Client: The target is a type II toxin-antitoxin system RelE/ParE family toxin.

Target sequence: MKFDFHEEAEKEFFATIEYYEECQIGLGLRFSKEVYATIQRICEYPHAWSQIDPKTRRCLTTRFPYGILYRITENKILIMAVMNLFRKPGYWKNR

Starting binder: DFLIKLLNSLIRFLERALERYIREGGGSRRSKRRFRRTVRRIKRVFRIILRLLFEESGVDEEETDRLAEEIAEEYFRRFEERYGFKLE

The predicted pose of the binder on its target:
Amino acid sequence: MKFDFHEEAEKEFFATIEYYEECQIGLGLRFSKEVYATIQRICEYPHAWSQIDPKTRRCLTTRFPYGILYRITENKILIMAVMNLFRKPGYWKNR
Amino acid sequence: DFLIKLLNSLIRFLERALERYIREGGGSRRSKRRFRRTVRRIKRVFRIILRLLFEESGVDEEETDRLAEEIAEEYFRRFEERYGFKLE
């Protein structure tokens, strides 16, 4: 299944890559690889991951405290957020 | 395909940052410093996405690092020349 990023989720992804790379050289790349792998799992098994509201599902990254929030449409997956798990839930609902 | 889309998104962010800098007049030290910082951040992420792209294409780790660095440096060097500024 194909996917796309909501513009704000894309900004979150880029900002988080930068954050981790500033923490340690190479950590941003590791984060990006894990998010990419997580999105691939979502695309392969779109209905396998927990719903967090009626339209939105969440698949967790393995080594980073992040959830990839997405919605399923007829034709594709829309990534709604690259969410730090310590952030207040619900901010993506206005997207 | 996806990684190419991400690279294109970073280029769009760069273009938006440039438009804002030009719209603000571009003359103050604060505005110029903010713009340079933004461009440096975009370049860093751009290089990281390139590394992911090459790694997914089967390029070994050392060659991936070298290629991503070379491409990013050349792209942003041309950007600096085109718009008359330096990242320094």
């Amino acid at each position: 299944m194909k996917f796309d990023f909501h513009e704000e989720a894309e900004k979150e992804f880029f900002a988080t890559i930068e954050y981790y790379e500033e923490c340690q050289i190479g950590l941003g790349l590791r984060f990006s690889k894990e998010v990419y792998a997580t999105i691939q799992r979502i695309c392969e098994y779109p209905h396998a991951w927990s719903q967090i509201d009626p339209k939105t599902r969440r698949c967790l990254t393995t080594r980073f405290p992040y959830g990839i929030l997405y919605r399923i449409t007829e034709n594709k997956i829309l990534i709604m957020a690259v969410m730090n798990l310590f952030r207040k839930p619900g901010y993506w609902k206005n997207r | 395909d996806f990684l190419i889309k991400l690279l294109n998104s970073l280029i769009r962010f760069l273009e938006r940052a440039l438009e804002r800098y030009i719209r603000e007049g571009g003359g103050s030290r604060r505005s110029k410093r903010r713009f340079r910082r933004t461009v440096r951040r975009i370049k860093r992420v751009f290089r990281i996405i390139l590394r992911l792209l090459f790694e997914e294409s089967g390029v070994d780790e050392e060659e991936t690092d070298r290629l991503a660095e070379e491409i990013a440096e050349e792209y942003f060097r041309r950007f600096e020349e085109r718009y008359g500024f330096k990242l320094e």

Consultant: All structures and binding effects here are computed predictions, not measurements.

Client: Explain briefly how E56L changes binding to the target.

Consultant: It greatly boosts predicted binding. Both side chains, on the binder's second helix, rest against target Y36, but leucine probably suits an aromatic face better than a charged glutamate does. Binder L3 and V45 lose touch with target Y36 and I17 respectively, yet the swap enters the working design.

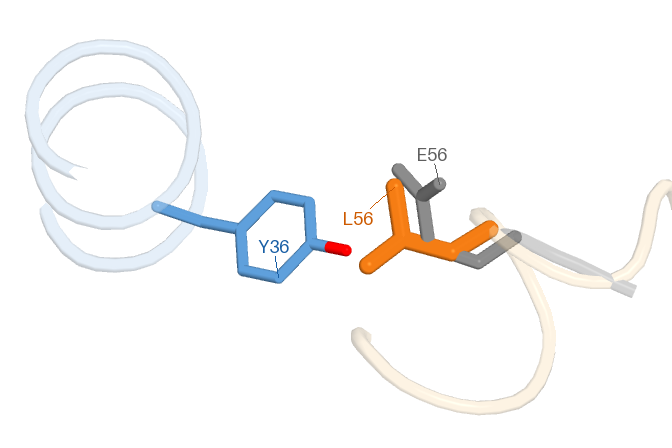
E56L beside target Y36, with the old side chain gray, the new one orange and target residues blue. Dashes in these pictures mark polar contacts in a single prediction; only those that persist from model to model count as bonds in the text.

Client: Say we engineer F13Y into the binder. Gain, loss, or no real change?

Consultant: A predicted gain, and it stays. This first-helix ring still lies against target K11 and F14, while its new hydroxyl can explain an added hydrogen bond to target E10.

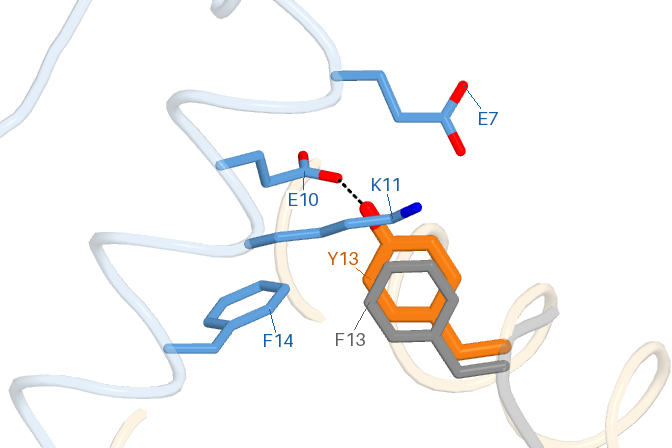
F13Y with target E7, E10, K11 and F14.

Client: If L52F is made, does binding suffer?

Consultant: No, it is expected to hold steady. Phenylalanine keeps this second-helix position's contacts with target L29, S32 and K33 and also reaches Y36, to no evident benefit. The working design keeps leucine.

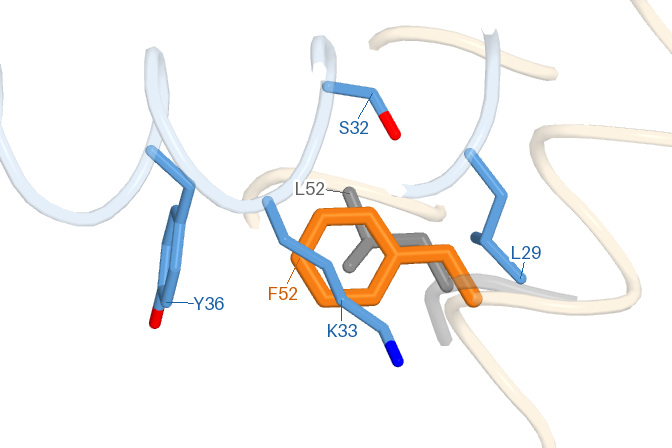
L52F with target L29, S32, K33 and Y36.

Client: Tell me whether I48L affects binding.

Consultant: It seems to: predicted binding weakens sharply. Isoleucine on the second helix nestles against target I17, E21 and L29, whereas the leucine variant cannot be placed reliably. The two are equally large, so branching probably matters. Isoleucine stays.

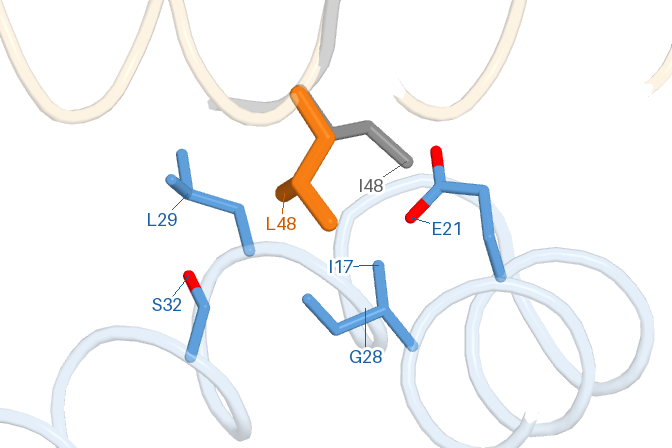
I48L, overlaid on the earlier design's pose, with target I17, E21, G28, L29 and S32.

Client: Could V45Y boost affinity?

Consultant: No, it likely reduces it greatly. The second helix's small valine touches target F14, and tyrosine leaves the binding arrangement uncertain, perhaps because its ring lacks room. We keep valine.

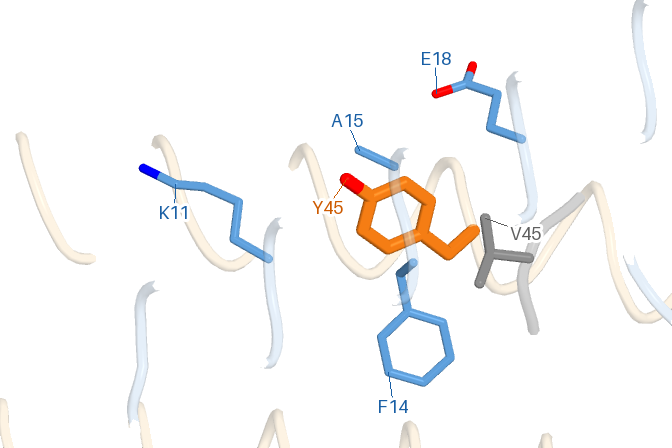
V45Y with target K11, F14, A15 and E18.

Client: How does K5N+L10F+E55F change binding?

Consultant: It badly erodes predicted binding, so we drop it. Binder K5 and E55 give up salt bridges to target D4 and K33, though F55 still touches K33. Binder F10 only grazes target F14, where leucine sat firmly, and binder Y13 loses its hydrogen bond. No single swap can be blamed.

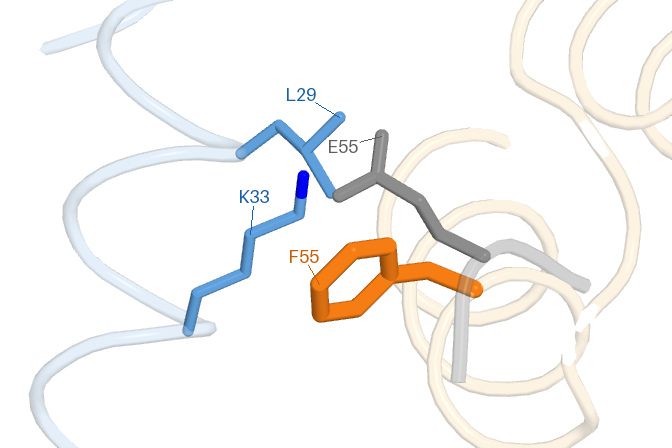
E55F with target L29 and K33.

Client: Say we put in R12K. Gain, loss, or neither?

Consultant: No real change is predicted. Neither residue at this first-helix position makes lasting contact with the target, and the charge is conserved. Arginine remains.

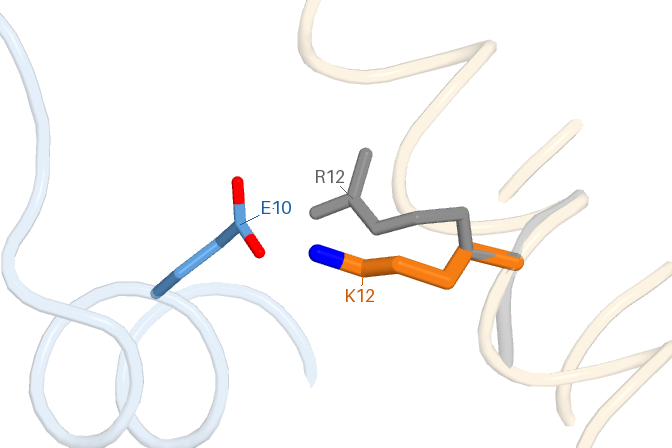
R12K with target E10.

Client: Would binding suffer with R16M?

Consultant: No, it holds steady in the prediction. The first helix loses a salt bridge to target E7 and methionine finds no replacement partner, suggesting that this pair contributes little. The working design is unchanged.

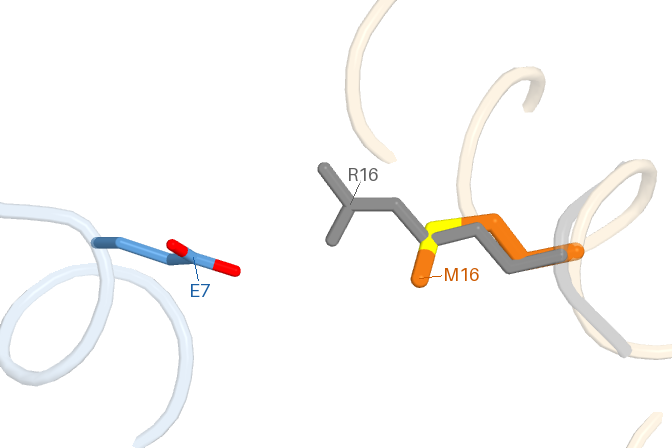
R16M with target E7.

Client: Does F2E affect how the binder binds?

Consultant: It seems to: modelled binding improves, and we keep the swap. Near the binder's N-terminus, phenylalanine touches target F3, F5 and Y36, while glutamate retains only F3. Binder L3 regains target Y36, so the helix end may settle better, though the contacts do not fully explain the gain.

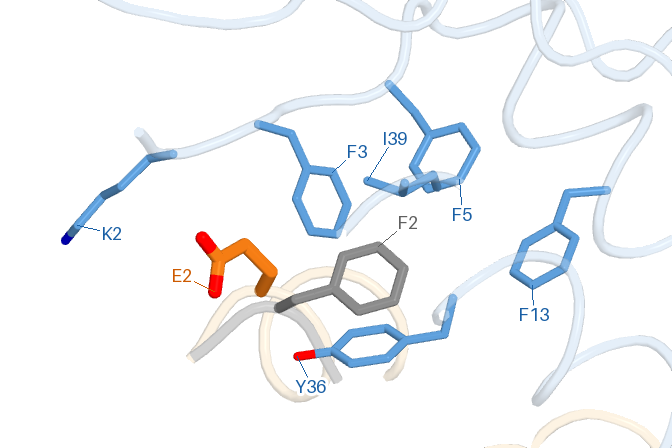
F2E with target K2, F3, F5, F13, Y36 and I39.

Client: Could I49A+L52I+E55R strengthen binding?

Consultant: No, it likely weakens it greatly, and no dependable complex emerges. On the second helix, I49 normally meets target F14, L52 meets target S32 and K33, and E55 pairs with that lysine. Lost bulk, altered branching or charge repulsion could each contribute. None is kept.

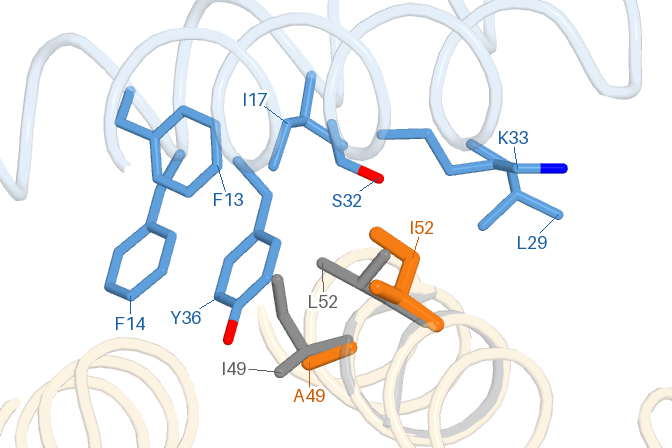
L52I and I49A, overlaid on the earlier design's pose, with target F13, F14, I17, L29, S32, K33 and Y36.

Client: Explain briefly what R41A does.

Consultant: It leaves predicted binding as is. The second helix loses a salt bridge to target E18, which alanine merely brushes. New contacts from binder R44, V45 and I48 to target E22, I17 and G28 respectively may compensate. We do not adopt it at this step.

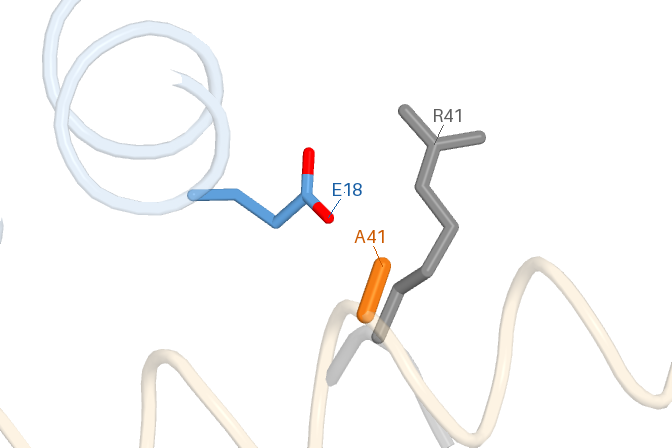
R41A with target E18.

Client: Say we engineer in K5L+L6F+R41N. Gain, loss, or no real change?

Consultant: A large predicted loss, with no trustworthy placement, so we discard it. The swaps remove the groups that form salt bridges to target D4 and E18, and enlarge binder L6, which lies against target F5, E10, F13 and F14. Their effects cannot be separated.

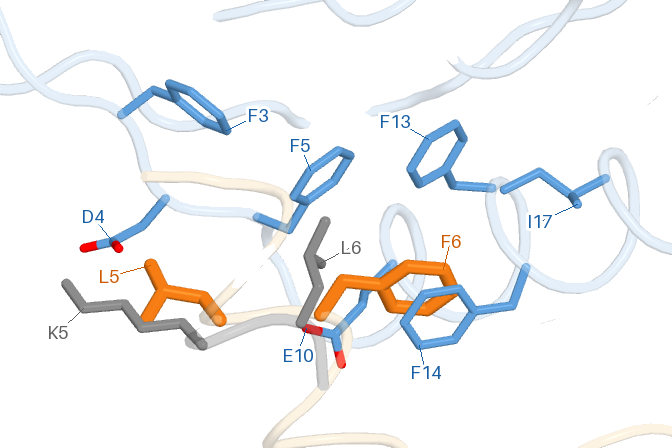
L6F and K5L, overlaid on the earlier design's pose, with target F3, D4, F5, E10, F13, F14 and I17.

Client: If E2F+L6F+R16K is made, does binding suffer?

Consultant: Yes, it is expected to, and we leave it out. Binder F2 touches target F3, D4 and F5, binder F6 keeps leucine's partners, and K16 still pairs with target E7. The contacts offer no clear cause, although undoing the helpful F2E is a plausible contributor.

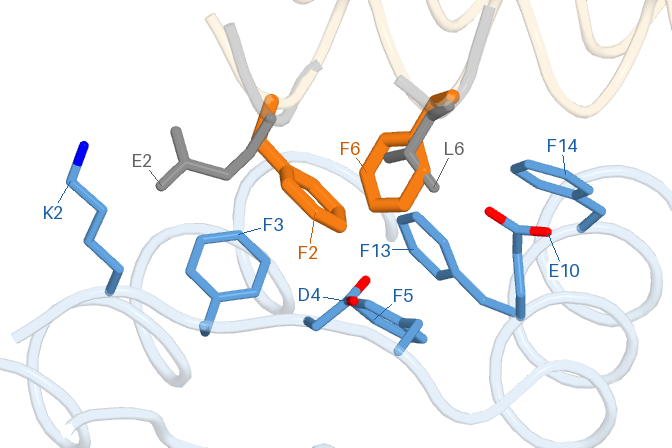
L6F and E2F with target K2, F3, D4, F5, E10, F13 and F14.

Client: Tell me whether R20E affects binding.

Consultant: It doesn't appear to in the prediction. Neither side chain at this first-helix position engages the target consistently, which may be why reversing the charge is tolerated. Arginine stays.

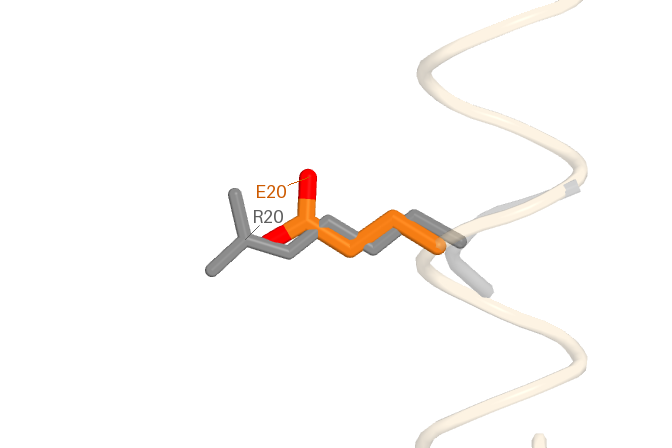
R20E, with no target residue near enough to draw.

Client: Could L52Y boost affinity?

Consultant: No, it likely cuts it sharply, so leucine remains. Leucine rests against target S32 and K33, while the tyrosine variant finds no convincing position. Phenylalanine is tolerated in an earlier step, so I suspect the hydroxyl, through its extra length or polarity, more than the ring.

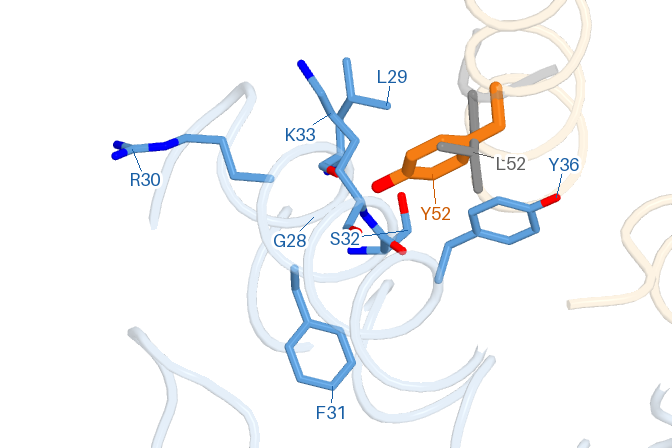
L52Y, overlaid on the earlier design's pose, with target G28, L29, R30, F31, S32, K33 and Y36.

Client: How does R41A+L67R+A68V change binding?

Consultant: It boosts predicted binding, and all three are kept. Binder A41 touches target E18 without the salt bridge, V45 gains target I17 and E18, and I48 gains target G28. Positions 67 and 68, on the third helix, have no persistent target contact before or after. Since R41A alone is neutral, one or both may help indirectly, perhaps through the binder's fold.

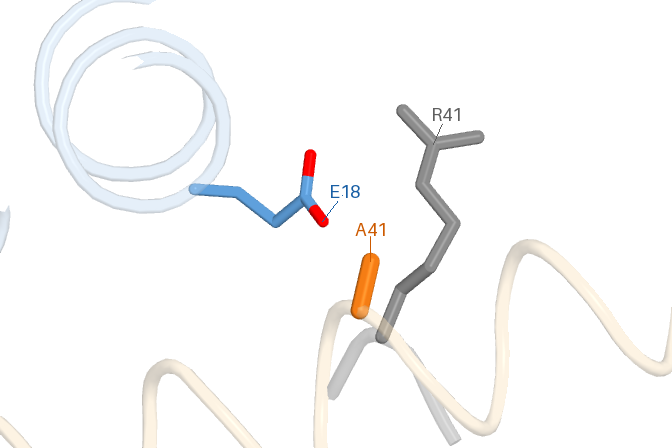
R41A with target E18.

Client: Which design comes out best?

Consultant: The one carrying F2E+F13Y+R41A+E56L+L67R+A68V. It is predicted to bind far better than the start, with a confidently modelled interface.

Final sequence: DELIKLLNSLIRYLERALERYIREGGGSRRSKRRFRRTVRAIKRVFRIILRLLFELSGVDEEETDRRVEEIAEEYFRRFEERYGFKLE

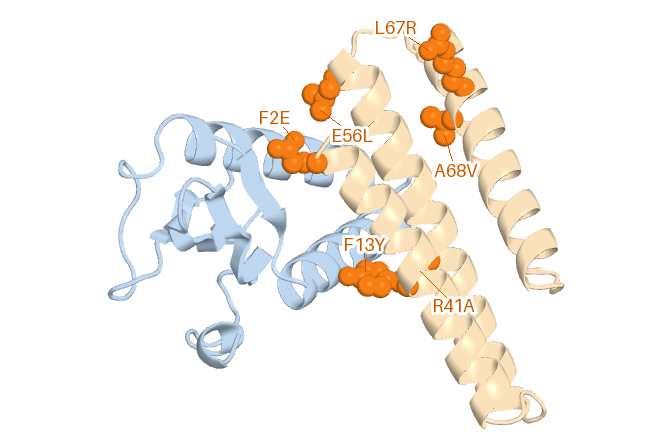
The final complex, with the target pale blue, the binder pale orange and side chains that differ from the start as orange spheres.

Client: What does this target want from a binder?

Consultant: The predictions favor two helices laying aliphatic side chains over target F13, F14, I17, L29 and Y36. Binder L6, L10, V45 and I49 gather around target F14. The clearest preferences in the binder are a small valine at 45, isoleucine at 48, leucine or phenylalanine at 52, and leucine at 56 against target Y36. They also favor tyrosine at 13, hydrogen bonding to target E10, and glutamate over phenylalanine at 2.

Binder K5 and E55 pair with target D4 and K33 and seem worth keeping, though neither is tested alone. R44, which bridges target E18 and E22, is untested. The salt bridges from binder positions 16 and 41 look dispensable, and 12 and 20 tolerate the swaps tried. The predictions argue against tyrosine at 45 or 52, leucine at 48, and assuming that extra contact means tighter binding.